Designing a minibinder against the Rickettsia felis protein RF_1158

The binder covers a mostly helical surface of RF_1158, a putative ankyrin repeat protein from Rickettsia felis. Leucine, isoleucine, methionine and phenylalanine mix there with polar and charged residues, and the 89-residue binder lays two helices across them. All structures and changes in binding described here come from computation, not laboratory measurement.

Target sequence: MNDPKQIEKLYKLIAAGEGFNPNSPLGSMMVETQALTKKFAVISFFGAVEKRELDMIKTFVEKGEIDINVKNLVPQGLILTRPTTALGIAIAQGNSEEVIKYLLANGADPKLAFDDFKKSANIDGINQLIKIAPDMIACRKKYMNLNN

Starting binder: MREQFQRILEALNLILQLFSMAVARARAKDAELEAKGEGLEEYDADKQFVEFNTDLKKEVRKFREKLLKFIKDNGIEVIDLYEDDPDLD

Folding the sequences together gives this model.
């Protein structure tokens, strides 16, 4: 989805008011709706990262309060080749400098991207990560020693 | 309260519409990659993305049906502007 207004509308529809009782039939249905919305938001957030839609990314992080380090809900196959976090995806796909800068500024953890690149033996991804998060040099040195 | 049930129904309808659009986009991307003969790895990941989105859409649709049954059984009046929308089925 490429329209932040629809995402903002969704969050307004599911906002709990004062006196909200989660144990009532209405309240339990609102809680379930909020949980479904959170799952949708995570999937759509990763879609926005893949399409480099910075306004949508900002909407999910700033209005939807998505955990910037959330793991992708899409199951990985037997081959673990795709990064599990937004930062790792943005690095691996390239051409994402503005997205990467935004993610890092908002608390994206480079170690999570490093762990994914290590698991998939993606040396290029590790080297790209070090260019934007030099504190990962220590992690690369440890990884290279283990592979010696 | 009728207002709260109305908001829940509208949220579920919006989620279903957005899922349908997300699935359509993913399938179009898969067709583009297949036509170009590009990486099986990326193609496989897009297939899993489509399957996962389709499964979650079914979960939302099932919950929407549960909500509509509760509304009907309790005589709650709501306006469902998307009742005949095929994207919700």
């Amino acid at each position: 989805m490429n329209d932040p207004k629809q995402i903002e509308k969704l969050y307004k529809l599911i906002a709990a008011g004062e006196g909200f009782n989660p144990n009532s039939p209405l309240g339990s249905m609102m809680v379930e709706t909020q949980a479904l919305t959170k799952k949708f938001a995570v999937i759509s957030f990763f879609g926005a990262v893949e399409k480099r839609e910075l306004d949508m990314i900002k909407t999910f992080v700033e209005k939807g309060e998505i955990d910037i380090n959330v793991k992708n809900l899409v199951p990985q196959g037997l081959i673990l080749t795709r990064p599990t976090t937004a930062l790792g995806i943005a690095i691996a796909q390239g051409n994402s400098e503005e997205v990467i800068k935004y993610l890092l500024a908002n608390g994206a953890d480079p170690k999570l991207a490093f762990d994914d690149f290590k698991k998939s033996a993606n040396i290029d991804g590790i080297n790209q990560l070090i260019k934007i998060a030099p504190d990962m040099i220590a992690c690369r040195k440890k990884y290279m020693n283990l592979n010696n | 309260m009728r207002e709260q049930f109305q908001r829940i129904l509208e949220a579920l309808n919006l989620i279903l519409q957005l899922f349908s659009m997300a699935v359509a986009r993913a399938r179009a991307k898969d067709a583009e990659l297949e036509a170009k003969g590009e990486g099986l790895e990326e193609y496989d990941a897009d297939k899993q993305f489509v399957e996962f989105n389709t499964d979650l859409k079914k979960e939302v649709r099932k919950f929407r049906e549960k909500l509509l049954k509760f509304i009907k059984d309790n005589g709650i009046e709501v306006i469902d502007l998307y009742e005949d929308d095929p994207d919700l089925d």

Each mutant is made from the running best, initially the starting binder, and compared with it.

1. Does E59D compromise recognition of the target? No, predicted recognition is about the same. In the binder's second helix, Glu59 rests against target Leu36 and forms a salt bridge with target Lys39. The shorter aspartate loses the bridge and only grazes Leu36, suggesting that this charge pair contributes little. The substitution is not kept.

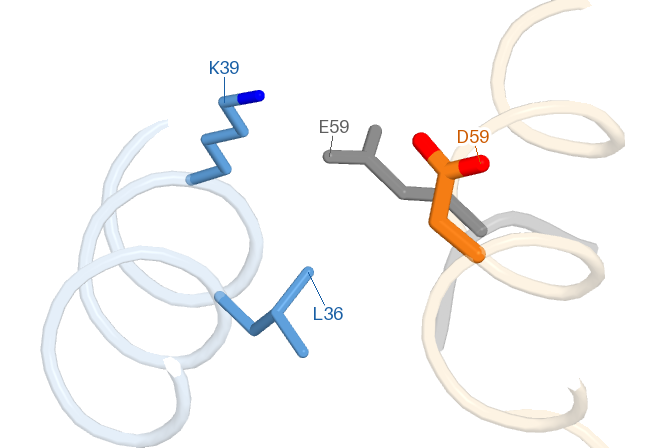
E59D beside target Leu36 and Lys39, with the old side chain gray, the new one orange and target residues blue. These views use one predicted model apiece and draw its polar contacts as dashes; a bond that most other predictions lack is treated as absent in the text.

2. Before R7W, L14Y and N53R go on an order sheet together, do they hurt binding? Yes, predicted binding suffers. In the first helix, Arg7 hydrogen-bonds to the target backbone at Lys12, Leu13 and Ala15, whereas tryptophan keeps the Leu13 bond and spreads toward target Phe20, Met30 and Thr33. Binder Tyr14 adds a backbone bond to target Gln6, and binder Arg53 finds no steady partner. Binder Ile8 loses target Met29 and Thr33, perhaps through crowding, but no single substitution can be blamed. All three are dropped.

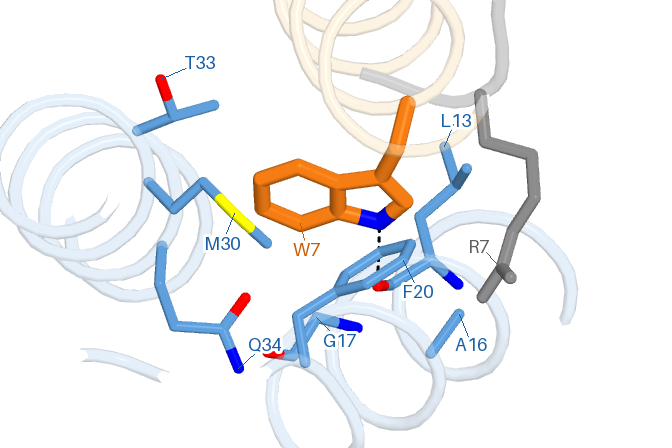
R7W with target residues including Leu13, Phe20, Met30 and Thr33.

3. Would F5A make binding worse or better? Better, the prediction says. Alanine touches target Leu26 just as phenylalanine does, while the binder's Lys66 and Phe70 gain contacts with target Met29 and Leu26, respectively. Removing the ring from the first helix may let the second settle closer. This mutant becomes the running best.

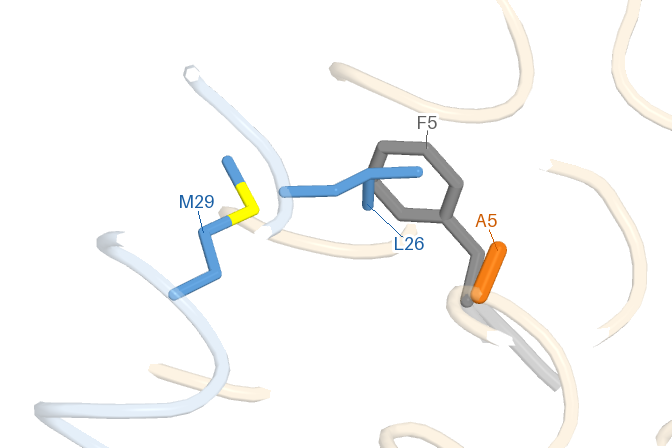
F5A beside target Leu26 and Met29.

4. Does F63L compromise recognition? No, modelled recognition improves. In the second helix, leucine keeps the ring's contacts with target Met29, Glu32 and Leu36 and adds Thr33. Nearby, binder Lys66 gains a salt bridge to target Glu32, and binder Leu67 reaches target Met29. The smaller hydrophobic side chain probably fits this target helix more snugly, and it is carried forward.

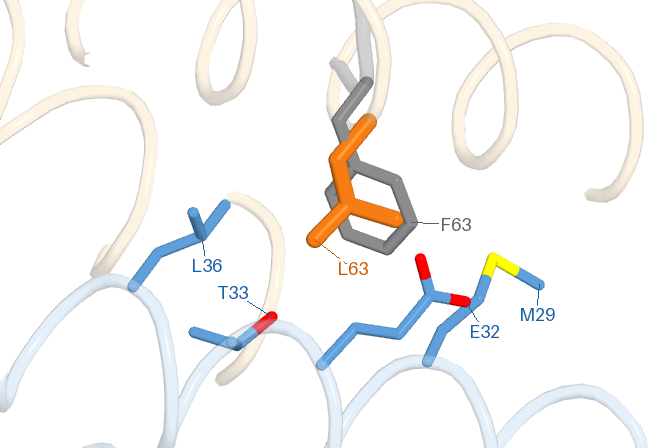
F63L among target Met29, Glu32, Thr33 and Leu36.

5. If you order F19L, A22Q and F52N together, should you expect binding to suffer? No, they are predicted to help slightly. Leu19 preserves the contact with target Phe40, and Gln22 hydrogen-bonds to target Ser44 where alanine has no lasting partner. Phe52 lies against target Pro75 and Gln76, whereas asparagine meets target Ile43, Leu73 and Pro75 and bonds to the Leu73 backbone. The new hydrogen bonds may help, though the credit cannot be divided. All three join the running best.

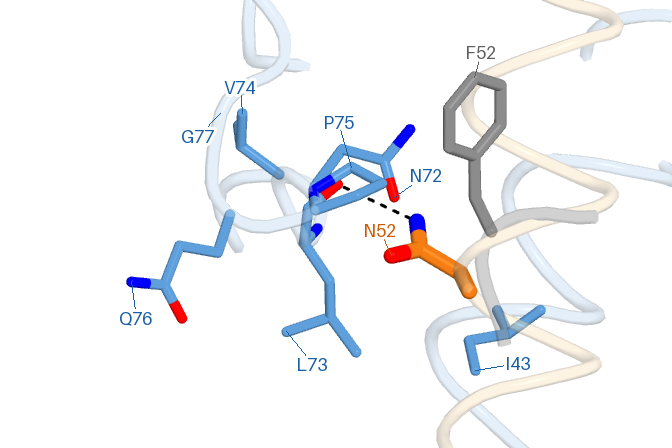
F52N with target Ile43 and the loop from Asn72 to Gly77.

6. Hypothetically, would R7T weaken or strengthen binding? Neither, by computation. Threonine gives up arginine's hydrogen bonds to the target backbone at Leu13 and Ala15, but still touches Leu13 and adds target Phe20. Those bonds appear dispensable, and the running best stands.

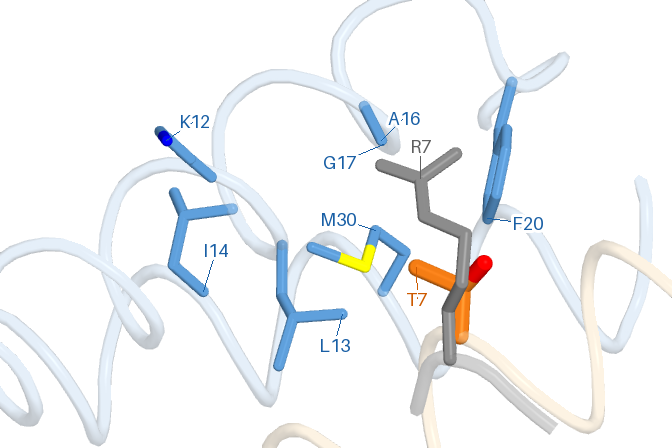
R7T near target Leu13, Ala16 and Phe20.

7. Does Q48R impair recognition? No, it is predicted to be essentially unaffected. In the second helix, Gln48 hydrogen-bonds to target Arg82 and the Leu73 backbone. Arginine instead lies along target Pro75 to Gly77, bonding to the backbone of Gln76 and Gly77. One grip on the loop seems to replace another, and glutamine stays.

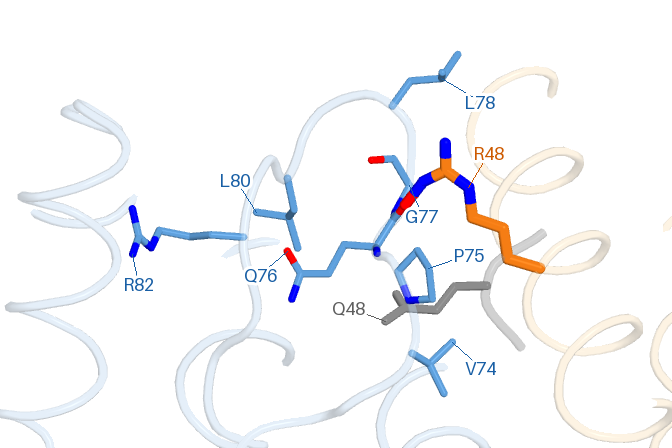
Q48R beside target Pro75, Gln76, Gly77 and Arg82.

8. Before you order R7T, K29D and E51K as a set, does it hurt binding? No, it is computed to be about neutral. Thr7 again touches target Leu13 and Phe20, and binder Lys51 rests on target Pro75 as glutamate does. In the first helix, Asp29 forms a salt bridge with target Lys51, where the binder's lysine has no stable contact. Despite this favorable charge pairing, the set brings no clear gain and is left behind.

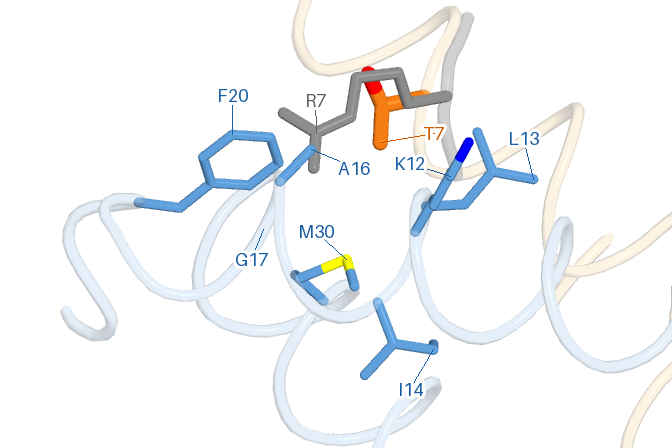
R7T, one of this mutant's substitutions, near target Leu13 and Phe20.

9. Would R7I make a worse binder or a better one? Neither, according to the prediction. Isoleucine cannot form arginine's side-chain hydrogen bonds, but it nestles against target Leu13, Ala16 and Phe20. Nonpolar contact plausibly makes up the difference, and Arg7 remains.

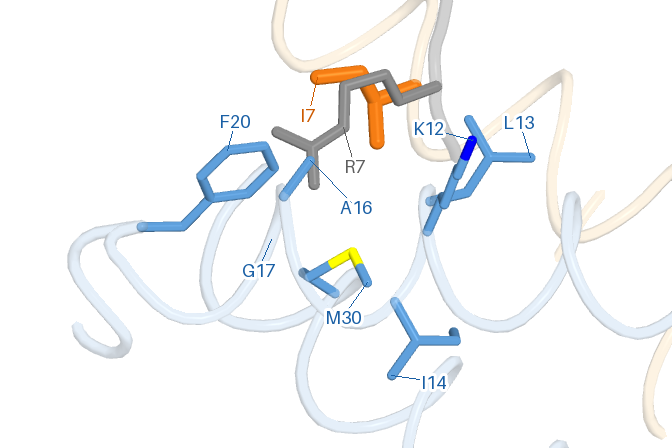
R7I with target Leu13, Ala16 and Phe20.

10. Do I15M, A45R and N52D compromise recognition? No, modelled recognition hardly moves. Met15 retains isoleucine's contacts with target Leu10, Thr37 and Phe40 and adds Leu36. Binder Arg45, like alanine, only brushes target Glu50. Binder Asp52 keeps target Ile43 but loses asparagine's hold on the target loop at Leu73 and Pro75. The effects may be small or may cancel, and none of the three is kept.

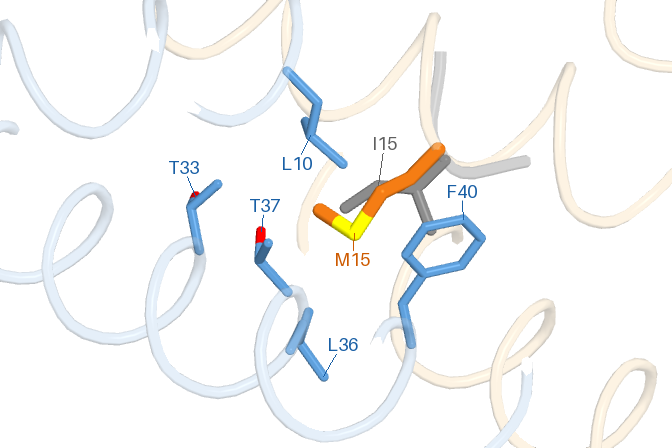
I15M among target Leu10, Leu36, Thr37 and Phe40.

11. If R7V, E51M and L67I go on the order sheet, does binding suffer? No, the expected effect is essentially neutral. Val7 trades arginine's backbone bonds for contact with target Ala16 and Phe20. In the second helix, Met51 adds target Leu78 to Pro75, and Ile67 adds target Leu26 to Met29. Touching more hydrophobic residues need not improve a design, and the running best is unchanged.

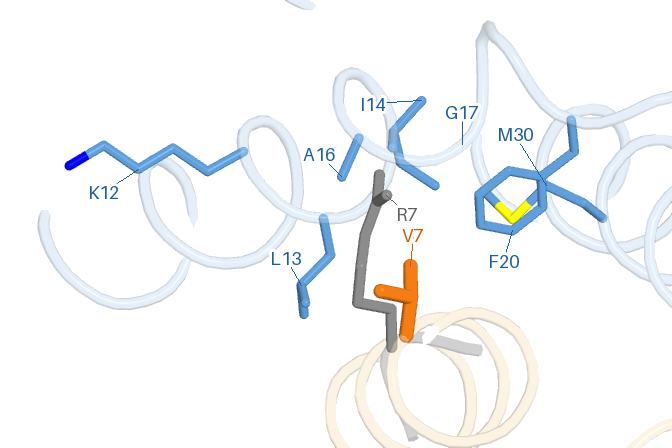
R7V beside target Leu13, Ala16 and Phe20.

12. Would I15M alone make binding worse or better? Neither, in the modelled complex. The longer, flexible methionine again reaches target Leu36 while holding isoleucine's partners, target Leu10, Thr37 and Phe40. This patch seems to accept either hydrophobic side chain, and isoleucine is retained.

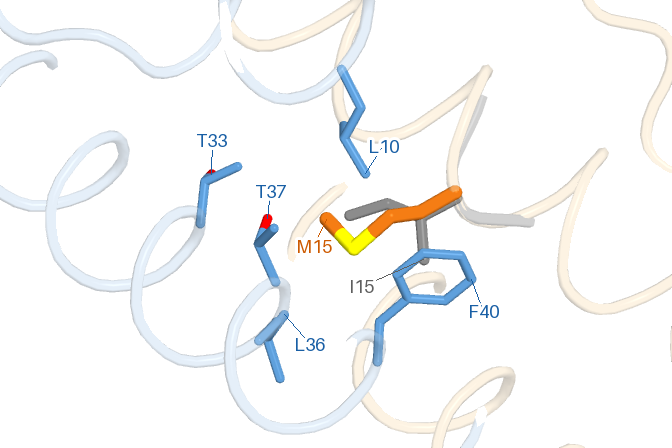
I15M with target Leu10, Thr33, Leu36, Thr37 and Phe40.

13. Does E59K compromise recognition? No, predicted recognition holds about level. The salt bridge to target Lys39 gives way to two neighboring positive charges, so the contacts alone do not explain the tolerance. Together with E59D, this suggests that the charge here matters little, perhaps because water screens it. Glu59 stays in the binder.

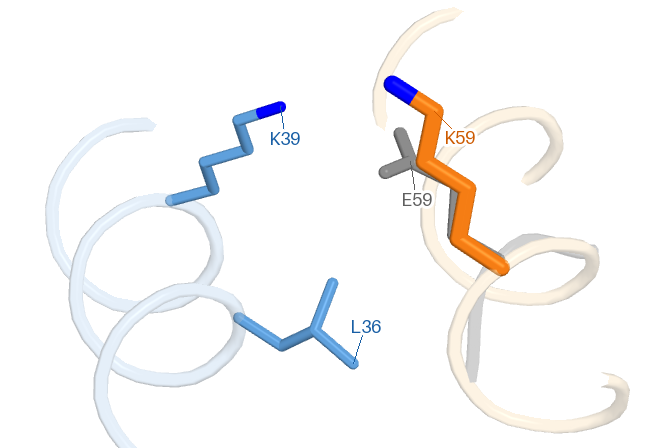
E59K beside target Leu36 and Lys39.

14. Before you order Q48W, should you expect it to hurt binding? No, it is predicted to be roughly neutral. Tryptophan abandons glutamine's hydrogen bonds to target Leu73 and Arg82 and leans on target Ile43, Phe46, Val74 and Pro75. As with arginine, there seems to be room for another arrangement of similar worth. It is not adopted.

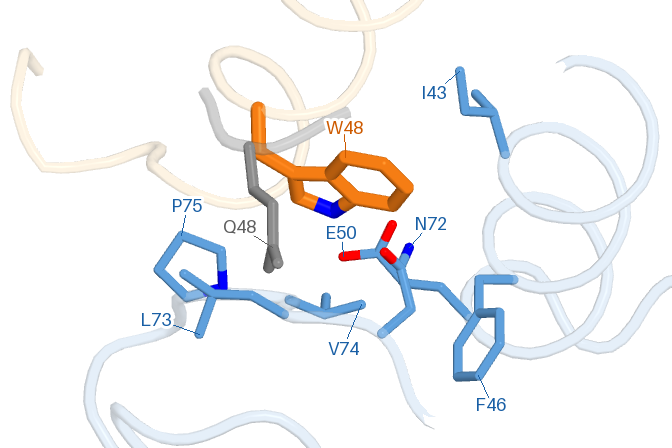
Q48W with target Ile43, Phe46, Val74 and Pro75.

15. Hypothetically, would L18I, L56I and V60F together make binding worse or better? Worse, by prediction. Ile18 keeps leucine's contacts with target Gln6 and Phe40 and adds Ile7, while binder Ile56 keeps target Lys39, Phe40 and Ile43. Binder Phe60 extends beyond valine's partner, target Leu36, to Phe40. All three thus meet the same target ring, where added bulk or branching near the backbone may spoil the fit. Their effects cannot be separated, and the set is discarded.

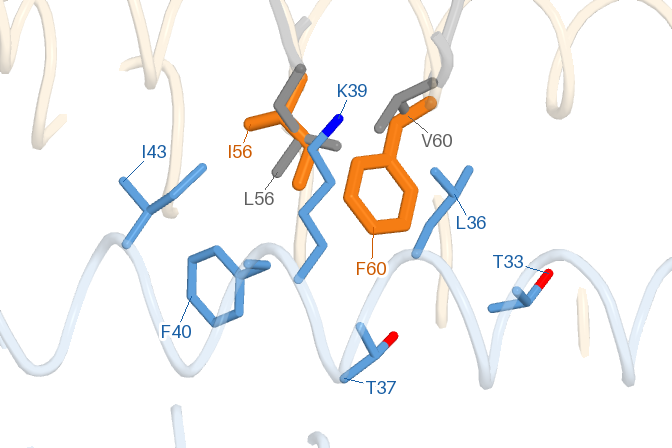
L56I and V60F with target Leu36, Lys39, Phe40 and Ile43.

16. Does A11Q compromise recognition? Yes, predicted recognition slips slightly. In the first helix, Ala11 touches target Leu13. Glutamine keeps that contact, reaches target Thr33 and hydrogen-bonds to target Gln34 and Thr37, but binder Arg7 loses Leu13 and binder Gln4 loses target Leu26. The larger side chain may nudge the helix, or its bonds may not repay the cost of shedding water. Alanine stays.

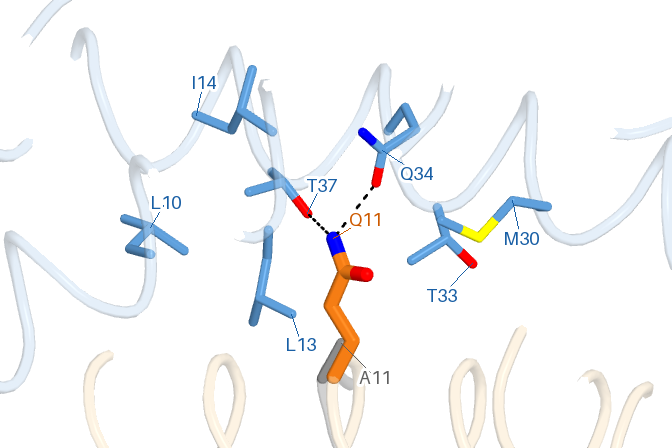
A11Q among target Leu13, Thr33, Gln34 and Thr37.

The best design overall is mutant 5, which carries F5A, F19L, A22Q, F52N and F63L. It is predicted to bind far better than the starting binder, with a confidently modelled interface.

Final sequence: MREQAQRILEALNLILQLLSMQVARARAKDAELEAKGEGLEEYDADKQFVENNTDLKKEVRKLREKLLKFIKDNGIEVIDLYEDDPDLD

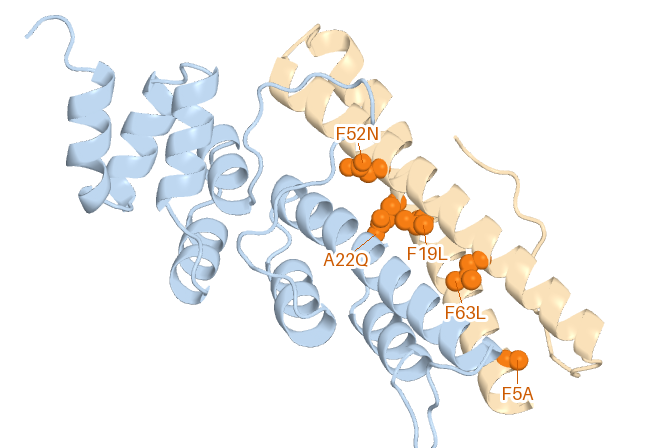
The whole final complex, with the target pale blue, the binder pale orange and side chains that differ from the start as orange spheres.

What does this target want from a binder? The predictions favor a hydrophobic face of well-fitted side chains. The binder's Ile8, Leu14, Ile15, Leu18 and Leu19 in one helix, and Leu56, Val60, Leu63 and Leu67 in the other, cover target Leu10, Met29, Leu36 and Phe40. The clearest preferences are for alanine at binder position 5 and leucine at 63, each over phenylalanine. Amides at binder positions 22 and 52 supply hydrogen bonds to target Ser44 and the Leu73 backbone, although their slight benefit appears only together with F19L.

Binder positions 7, 48 and 59 tolerate varied side chains, and 15 accepts isoleucine or methionine. The predictions lean toward alanine over glutamine at position 11, and they disfavor the combinations that bring in Trp7, Tyr14 and Arg53, or Ile18, Ile56 and Phe60. On this surface, they appear to reward fit more than added bulk or extra charge pairs.